# Reading an antibody interface on a thioredoxin-like protein

The surface this antibody covers is built from β-strands, neighbouring loops and the helices on either side, and it mixes exposed backbone with greasy, polar and charged side chains. It belongs to a thioredoxin-like fold domain-containing protein from Calditrichota, and the sequence may represent just one domain.

Target: MSRKIKAILFTHPTCVGCGESIRRMQQWAEERDDLDFEVMSLAGASGHAQAARWHIHSVPTIIFDNNPRYHIMGIPSKTTFEQMMETVRAARTTGGE

Starting antibody Fv: VH: EVQLQESGPSLVKPSQTLSLTCSVTGDSISRDEWSWIRKFPGNKLEYMGYIFSDGTTYYHPSLKSRISITRDTSKNQYYLQLNSVTTEDTATYYCASNSEGVWGAGTTVTVSS VL: DIVLTQSPATLSVTPGDSVSLSCRASQSLIGLLHWYQQKSHESPRLLIKYASWLKSGIPSRFSGSGSGTDFTLSINSVETEDFGMYFCQQDASIPDTFGGGTKLEIK

Co-folded model of the target and the binder:
């Protein structure tokens, strides 16, 4: 029984491209059953703390499975998103879990 | 399904420390962000603070000098301490999961001599 | 602090009516506005995240819309179980804040 992949999109009140990134990720999460999608603001409490820990300096940025090595910067294309999902699934398998 | 339950005293005297426990079932407290929220008489809600998955905390600036949020991951519990309480701290206190939007049932605390 | 102003404070309706509840923010929230329901003697329940994303298990008669500073919760054909308090909440900017609530009551 494998848990869903977690994706966190970091945004900010002044971010121009973040609205489109959020809409795309929401749509893609609704089309599948293996993704939990969250949004955090760099100006909010959770987003500020998490961005500091992961050294996130630009928005939009999406972090997968709480691992900043698996990230997408900027507005994601569907191809880039699908490739990242495959990469994260593969990393779980080779990690022995 | 995440479930949360607050426990602690219902009456605390002014100048004492209010201590509450949140017991969490259905998820590990290491995997989410957890908060304390209070509802004053008159239905005003206030986020008091958070404890994050790595154990670091954020506190509302108005409470920062007298609040502490801690956890015990082996018991799957997290805790609120609020020092030097006054009657203005009388409220219903809730614990909550930030990502799931699930709250405990709440515990009413009265601060009175 | 971001102030969330909910209106009306009280909304009296007959079951079957459709209603809209307003939440206005003092600053742009970029869609990070969430809606909770609290019935008498119950804990708050999350209805909608990110202005319009209906939480799993919430009836489809609930919907949310808006962006920037103006947000709306809509209930299409109110049912008797829907009466209670409704709060908006933001986490776009520190500190997280709640609106003052709208009471939905039978009349």
């Amino acid at each position: 029984m494998s848990r869903k992949i977690k994706a966190i999109l970091f945004t900010h009140p002044t971010c121009v491209g973040c609205g489109e990134s959020i809409r795309r990720m929401q749509q893609w999460a609704e089309e599948r059953d293996d993704l939990d999608f969250e949004v955090m603001s760099l100006a909010g409490a959770s987003g500020h703390a998490q961005a500091a820990r992961w050294h996130i300096h630009s928005v939009p940025t999406i972090i997968f499975d709480n691992n900043p090595r698996y990230h997408i910067m900027g507005i994601p294309s569907k191809t880039t998103f699908e490739q990242m999902m495959e990469t994260v699934r593969a990393a779980r398998t080779t990690g022995g879990e | 399904e995440v479930q949360l339950q607050e426990s602690g005293p219902s009456l605390v005297k002014p100048s004492q420390t209010l201590s509450l426990t949140c017991s969490v079932t259905g998820d590990s407290i290491s995997r989410d962000e957890w908060s304390w929220i209070r509802k004053f008489p008159g239905n005003k809600l206030e986020y008091m603070g958070y404890i994050f998955s790595d154990g670091t905390t954020y506190y509302h600036p108005s409470l920062k000098s007298r609040i502490s949020i801690t956890r015990d991951t082996s018991k799957n519990q997290y805790y609120l301490q609020l020092n030097s309480v006054t009657t203005e701290d009388t409220a219903t206190y809730y614990c909550a999961s930030n990502s799931e939007g699930v709250w405990g049932a709440g515990t009413t605390v009265t601060v009175s001599s | 602090d971001i102030v969330l102003t909910q209106s009306p404070a009280t909304l009296s309706v007959t079951p079957g009516d459709s209603v809209s509840l307003s939440c206005r923010a003092s600053q742009s929230l970029i869609g990070l506005l969430h809606w909770y329901q609290q019935k008498s003697h119950e804990s708050p329940r999350l209805l909608i995240k990110y202005a319009s994303w209906l939480k799993s298990g919430i009836p489809s008669r609930f919907s949310g819309s808006g962006s920037g500073t103006d947000f709306t919760l809509s209930i299409n054909s109110v049912e008797t179980e829907d009466f209670g308090m409704y709060f908006c909440q933001q986490d776009a900017s520190i500190p997280d804040t709640f609106g003052g609530g709208t009471k939905l009551e039978i009349k």

All structures and binding changes described here come from computation, not experiment. Binder residues carry HC (heavy chain) or LC (light chain), and residues without a chain label are the target's. Numbering runs sequentially along each chain, not by an antibody scheme.

At the start, the light chain lies along the target's Phe37–Ser41 strand, while the heavy chain faces the helix running from Ala45 to Arg53. Each candidate is built from the best design so far and compared with it.

## 1. Replacements across four loops

What happens with HC Y58N, LC L32G, LC Y50N and LC I94F together?

Result: The predicted effect is strongly negative. Originally, LC Leu32 and LC Tyr50 cover the target strand, while HC Tyr58 and LC Ile94 meet Ala45. Shrinking most of these side chains plausibly removes too much buried surface, but the candidate cannot be placed reliably and no single replacement can be blamed.

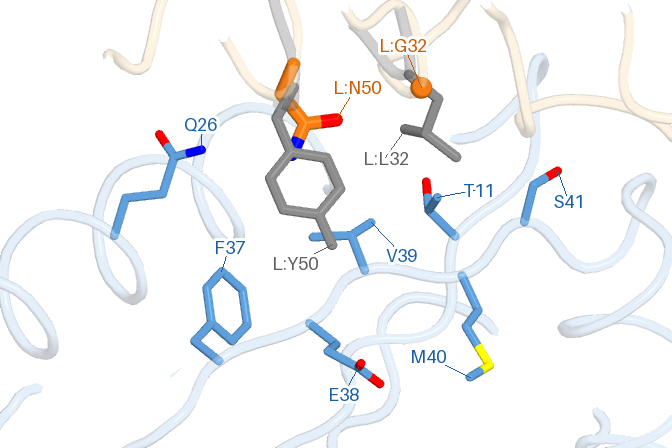
LC Y50N and LC L32G are laid onto the earlier pose near Phe37–Ser41, with old side chains gray, new ones orange and target residues blue. Here and below, any dashes link polar atoms that lie close in one sampled model; a bond that most other predictions lack is treated as absent in the text.

## 2. LC position 92

How does LC A92E, in CDR-L3, affect binding?

Result: It is predicted to boost binding greatly. The glutamate keeps alanine's backbone hydrogen bonds to Ser41 and Gly44 and also rests against Pro13. Elsewhere, LC Leu32 gains Met40 and LC Trp53 hydrogen-bonds to Glu30, although LC Ile30 loses His12. No salt bridge appears, so the benefit may come from the longer side chain covering the proline ring. This becomes the best design so far.

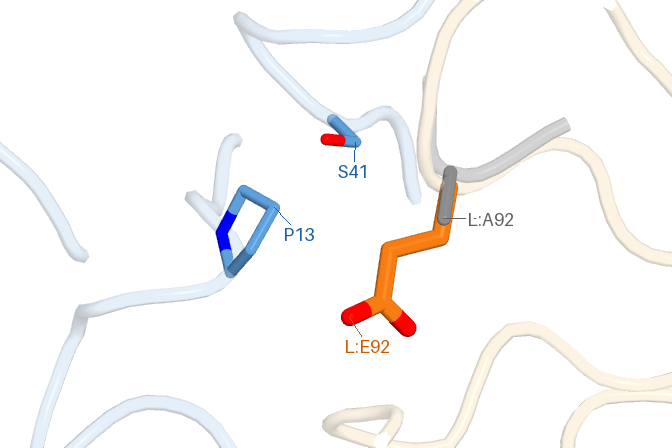
LC A92E is shown with Pro13 and Ser41.

## 3. CDR-L2 and CDR-L3

What follows from combining LC W53Y, LC S93T and LC D96E?

Result: The candidate is predicted to bind more tightly. LC Tyr53 covers Gln26, Ala29, Glu30 and Phe37 as tryptophan does, without the hydrogen bond to Glu30. LC Tyr50 now reaches Phe37, and LC Ser52 gains a hydrogen bond to Gln26. LC Thr93 only grazes the target, and LC Glu96 makes no lasting contact. The smaller ring may let CDR-L2 settle better, though the credit cannot be divided. All three replacements carry forward.

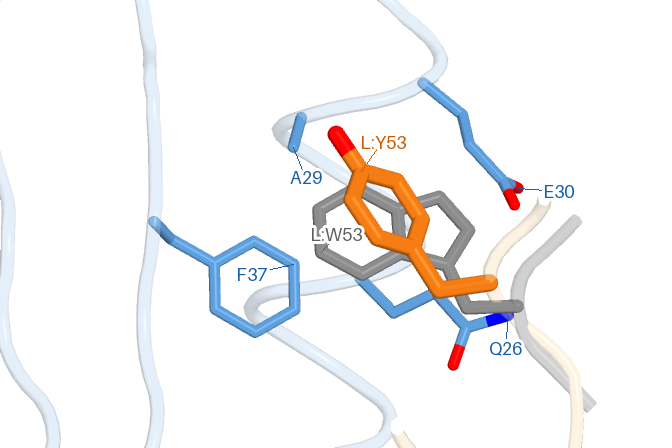
LC W53Y is shown with Gln26, Ala29, Glu30 and Phe37.

## 4. HC position 58 with LC positions 53 and 92

How do HC Y58D, LC Y53W and LC E92A fare?

Result: They are predicted to be highly deleterious. No dependable pose emerges. Alanine is probably too short to keep LC Glu92's contact with Pro13, and aspartate puts a charge where HC Tyr58 meets the nonpolar Ala45. Either could contribute.

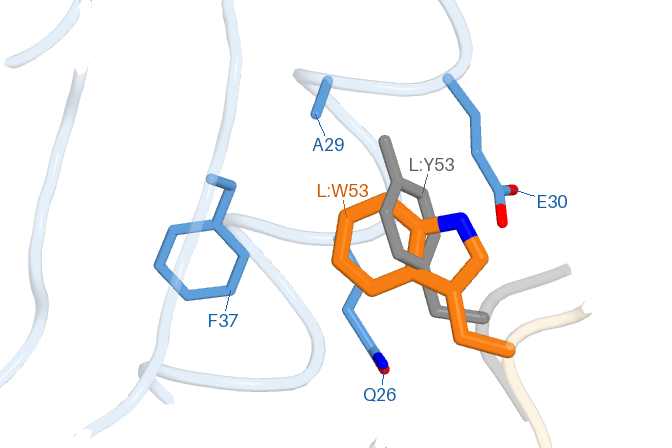
LC Y53W is shown with Gln26, Ala29, Glu30 and Phe37.

## 5. HC position 53 with LC positions 53 and 92

What if HC S53P accompanies LC Y53W and LC E92A?

Result: Binding is predicted to diminish sharply. LC Ala92 keeps its backbone bonds but gives up Pro13. LC Trp53 hydrogen-bonds to Gln26 yet loses Ala29 and Glu30, and the HC proline drops serine's faint contact with Arg53. LC Leu32 also leaves Met40 and LC Tyr50 leaves Phe37, undoing earlier gains.

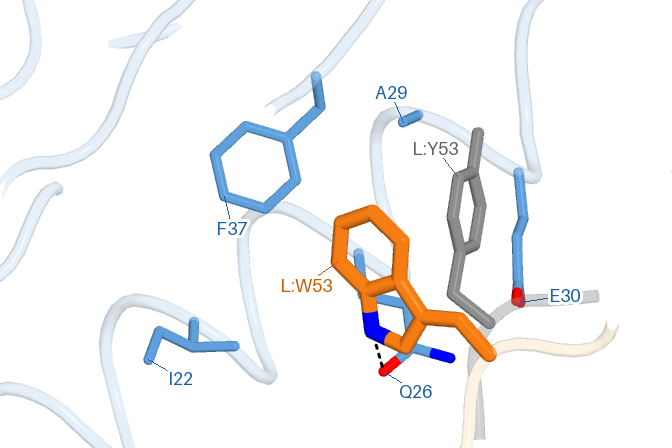
LC Y53W is shown with Ile22, Gln26, Ala29, Glu30 and Phe37.

## 6. LC position 32

What does LC L32W do in CDR-L1?

Result: The predicted effect is large and negative. LC Leu32 nestles against Val39, Met40 and Ser41, whereas the tryptophan candidate has no trustworthy placement. The rigid double ring is probably too bulky for this stretch of strand.

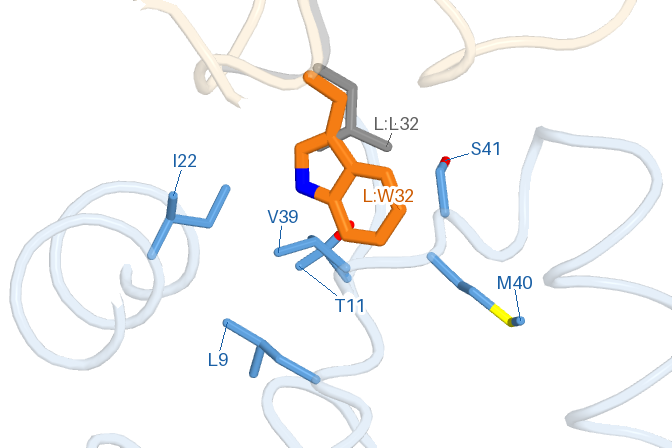
LC L32W is laid onto the earlier pose near Thr11, Ile22 and Val39–Ser41.

## 7. All three light-chain loops

How does the antibody respond to LC I30M, LC L32I, LC Y53E and LC T93S?

Result: It is predicted to bind far more weakly. Its position on the target becomes uncertain, so any explanation is tentative. Glutamate replaces a ring that covers Phe37 and could repel nearby Glu30. The other replacements alter the shapes facing Thr11, Pro13 and the Val39–Ser41 stretch.

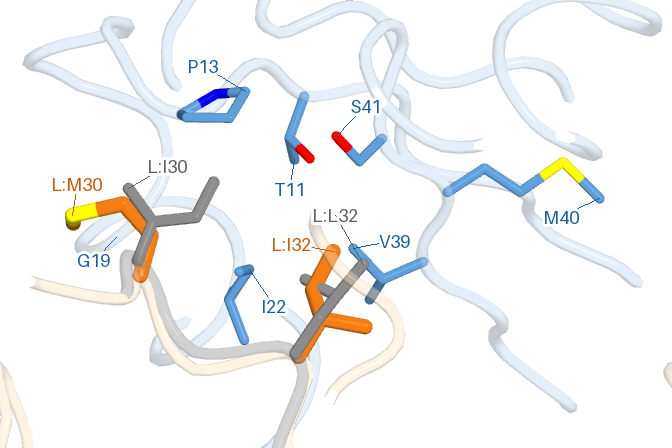
LC I30M and LC L32I are laid onto the earlier pose near Thr11, Pro13 and Val39–Ser41.

## 8. LC position 53

What is the effect of LC Y53F, which removes a hydroxyl group?

Result: This replacement is predicted to be deleterious. Phenylalanine retains Gln26 but loses Ala29, Glu30 and Phe37. LC Ser52 also loses a hydrogen bond to Gln26, which LC Tyr50 now touches. The hydroxyl has no modelled hydrogen bond of its own, but it may help seat the ring against this partly polar helix.

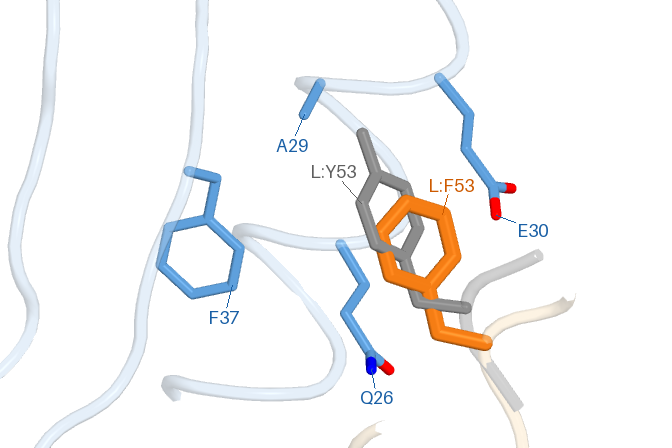
LC Y53F is shown with Gln26, Ala29, Glu30 and Phe37.

## 9. LC position 52

How does LC S52L, in CDR-L2, turn out?

Result: A steep fall in binding is predicted. Serine hydrogen-bonds to Gln26 through both backbone and side chain, while leucine holds no lasting contact. The antibody shifts, separating LC Tyr50 from Phe37 and Glu38, and HC Glu33 from Ser46. A small polar residue seems to help hold the whole binder in register.

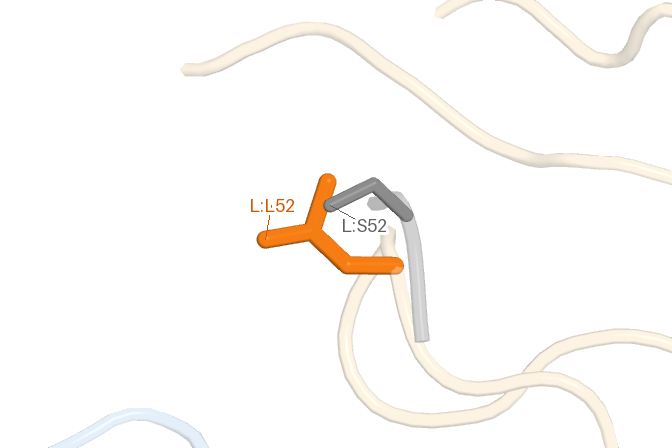
LC S52L is shown with the old binder laid onto the new pose, and no target residue is near enough to draw.

## 10. LC positions 53, 92 and 93

What comes of LC Y53L, LC E92A and LC T93A?

Result: The set is predicted to diminish binding substantially. Leucine merely brushes Gln26, abandoning the broad patch beneath tyrosine, and LC Tyr50 loses Phe37. LC Ala92 loses both Pro13 and the backbone bond to Gly44, while LC position 93 remains marginal. Two separate anchors appear to loosen at once.

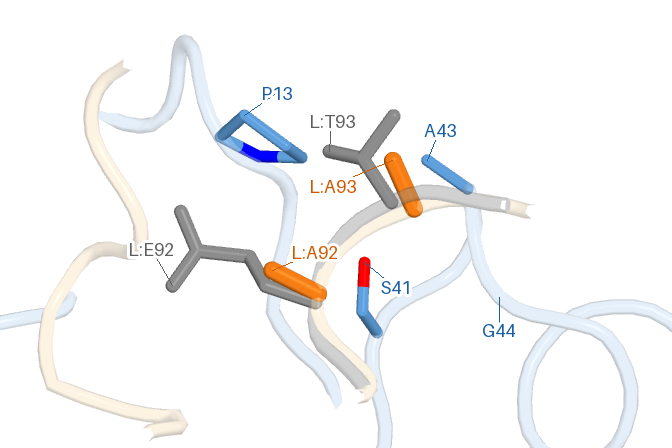
LC E92A and LC T93A are shown with Pro13, Ser41, Ala43 and Gly44.

## 11. LC positions 32, 52 and 91

What do LC L32F, LC S52E and LC D91E do together?

Result: Their predicted effect is markedly negative. The complex cannot be modelled with assurance. All three enlarge a side chain: over Val39–Ser41, beside Gln26, and where LC Asp91 skims Ser41 and Gly44. Crowding is plausible, since larger residues at LC positions 32 and 52 also fare poorly alone.

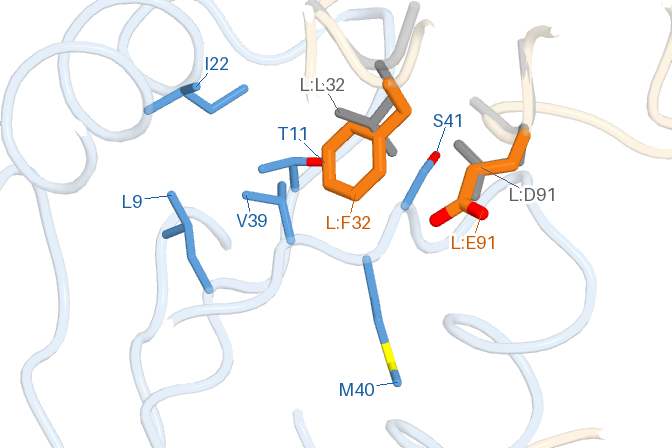
LC L32F and LC D91E are laid onto the earlier pose near Thr11, Ile22 and Val39–Ser41.

## 12. CDR-H3 with CDR-L2 and CDR-L3

How does binding change with HC N98L, LC Y53L, LC E92A and LC I94S?

Result: The candidate is predicted to bind much more weakly. LC Leu53 keeps only Glu30, LC Ala92 loses Pro13 and Gly44, and HC Leu98 drops a light touch on Ser46. HC Tyr50 and HC Phe52 slide off Ala45. LC Ser94 preserves isoleucine's contacts and adds a hydrogen bond to the Ala45 backbone, so the cost probably lies elsewhere.

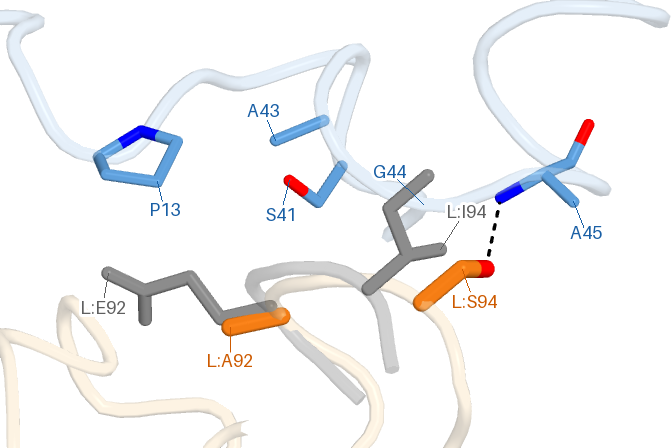
LC I94S and LC E92A are shown with Pro13, Ser41 and Ala43–Ala45.

## 13. HC position 98

What happens with HC N98Q, in CDR-H3?

Result: It is predicted to be neutral. Asparagine and glutamine both just skim Ser46, so the extra methylene apparently finds nothing new to grip. The best design so far keeps asparagine.

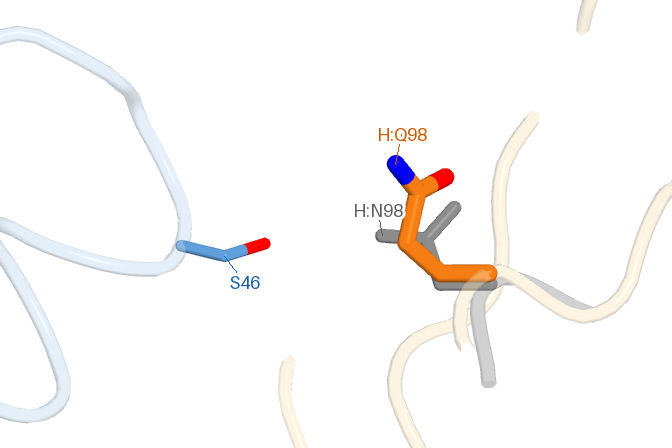
HC N98Q is shown with Ser46.

## 14. Position 50 of each chain and nearby sites

What follows from HC E33I, HC Y50D, LC Y50K and LC S52G?

Result: They are predicted to be severely deleterious. No credible pose remains. The replacements remove the side chains that hydrogen-bond to Ser46 (HC Glu33), the Val39 backbone (LC Tyr50) and Gln26 (LC Ser52), along with the HC Tyr50 ring on Ala45. Their individual costs cannot be separated.

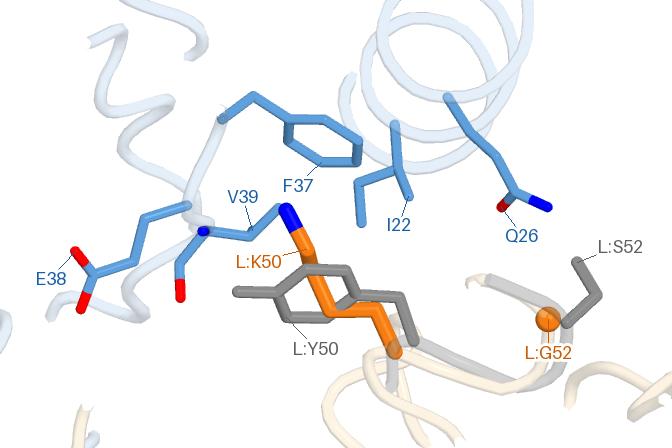
LC Y50K and LC S52G are laid onto the earlier pose near Gln26 and Phe37–Val39.

## 15. All three heavy-chain loops and CDR-L3

How do HC D32N, HC Y58S, HC S99R and LC I94S fare as a group?

Result: The predicted effect is positive. Where HC Ser99 has no lasting contact, arginine lies against Glu38 and Met40 and forms a salt bridge with Glu38, despite the like charge of nearby Lys6. HC Ser58 and LC Ser94 give up close contact with Ala45, but the latter keeps its backbone bond to Ala43. HC position 32 stays off the target. Arginine is the likeliest contributor, although it is not tested alone. All four replacements enter the best design so far.

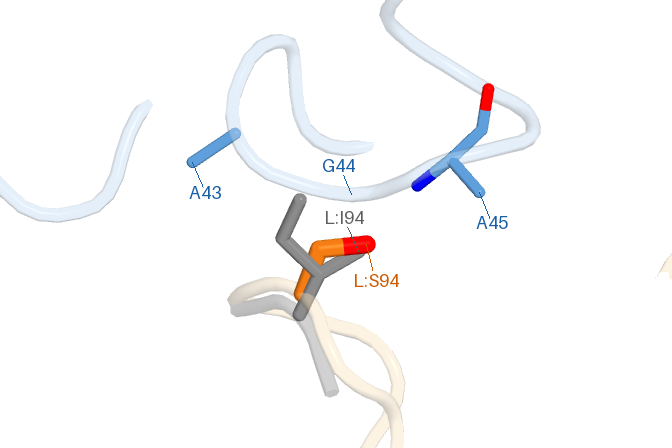
LC I94S is shown with Ala43, Gly44 and Ala45.

## 16. CDR-H2 and CDR-L2

What is the outcome of HC Y50D, HC F52V, HC S58G and LC Y50D?

Result: Binding is predicted to diminish greatly. The pose moves, and LC Asp50 loses tyrosine's hold on Phe37–Val39. HC Val52 meets Gln50 instead of Ala45, Ser46 and Ala49. HC Asp50 and the HC Gly58 backbone hydrogen-bond to Ser46, but these bonds apparently cannot make up for the missing aromatic rings.

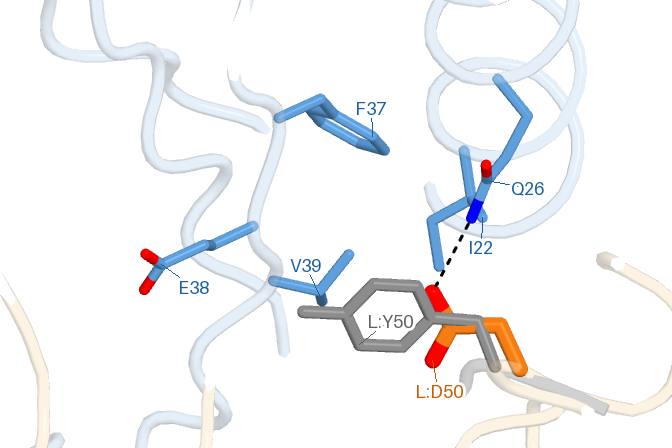
LC Y50D is shown with Ile22, Gln26 and Phe37–Val39.

## 17. LC positions 53, 92 and 96

What do LC Y53L, LC E92A and LC E96I bring?

Result: Much weaker binding is predicted. The pose is too uncertain to read. In the best design so far, LC Glu96 now hydrogen-bonds to the Ala45 backbone, which an isoleucine side chain cannot do. The other replacements probably sacrifice coverage of Phe37 and Pro13, as they do in candidates 10 and 12.

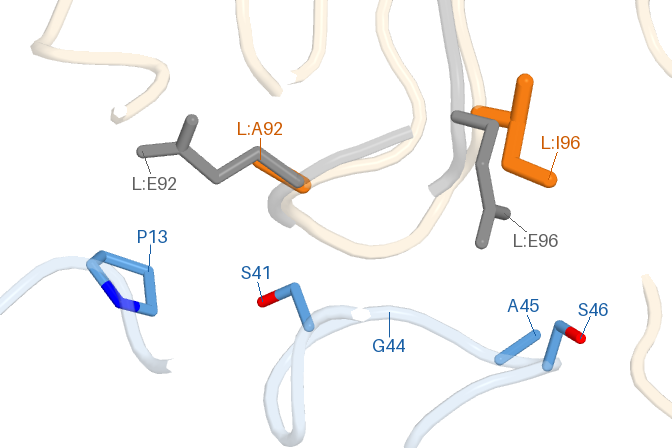
LC E92A and LC E96I are laid onto the earlier pose near Pro13, Ser41 and Gly44–Ser46.

## 18. A charge at LC position 32

How does LC L32K affect the design?

Result: The candidate is predicted to bind more weakly. Lysine keeps Val39 and Ser41 and adds a hydrogen bond to the Val39 backbone, but loses Met40. That bond probably does not repay the lost nonpolar contact and the cost of partly burying a charge.

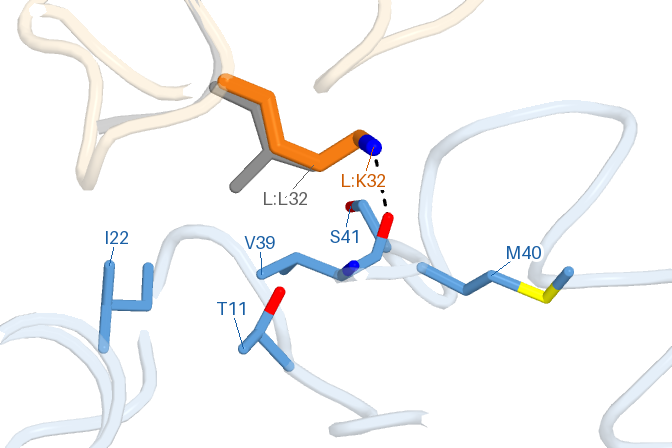
LC L32K is shown with Thr11, Ile22 and Val39–Ser41.

## What this target wants from a binder

Candidate 15 is the best overall, with a confidently modelled interface and much tighter predicted binding than the start. It carries HC D32N, Y58S and S99R, together with LC W53Y, A92E, S93T, I94S and D96E.

Final design: VH: EVQLQESGPSLVKPSQTLSLTCSVTGDSISRNEWSWIRKFPGNKLEYMGYIFSDGTTSYHPSLKSRISITRDTSKNQYYLQLNSVTTEDTATYYCASNREGVWGAGTTVTVSS VL: DIVLTQSPATLSVTPGDSVSLSCRASQSLIGLLHWYQQKSHESPRLLIKYASYLKSGIPSRFSGSGSGTDFTLSINSVETEDFGMYFCQQDETSPETFGGGTKLEIK

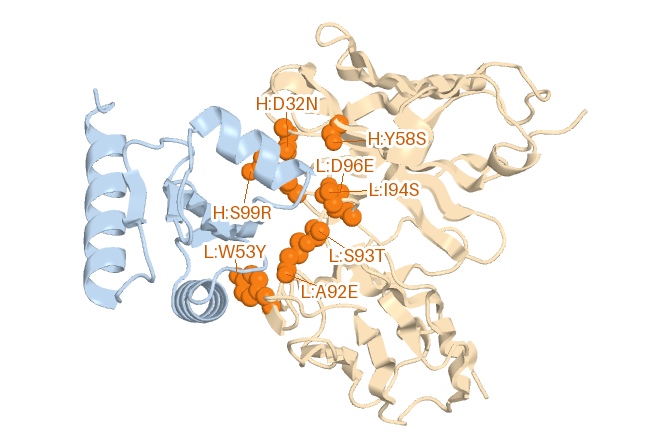
The whole final complex is shown with the target pale blue, the binder pale orange and side chains that differ from the start as orange spheres.

The predictions favor a close-fitting light chain. Single replacements give the clearest support for glutamate at LC 92 against Pro13, medium-sized nonpolar leucine at LC 32 over Val39–Ser41, small polar serine at LC 52 beside Gln26, and tyrosine over phenylalanine at LC 53. LC Tyr50 covers Phe37–Val39, and CDR-L3 hydrogen-bonds through its backbone to Ser41, Ala43 and Gly44.

On the heavy chain, the favored design keeps aromatic rings at HC 50 and HC 52 against the Ala45 helix. HC Glu33 bonds to Ser46, HC Asp54 pairs with Arg53, and HC Arg99 pairs with Glu38, though none of these is tested alone. Serine is accepted at HC 58 and LC 94, and either amide suits HC 98.

The predictions disfavor a bulky ring or a positive charge at LC 32, a larger side chain at LC 52, alanine at LC 92, and combinations that strip away the aromatic rings at positions 50 of either chain, HC 52 or LC 53. On this surface, an added hydrogen bond is not expected to make up for lost packing.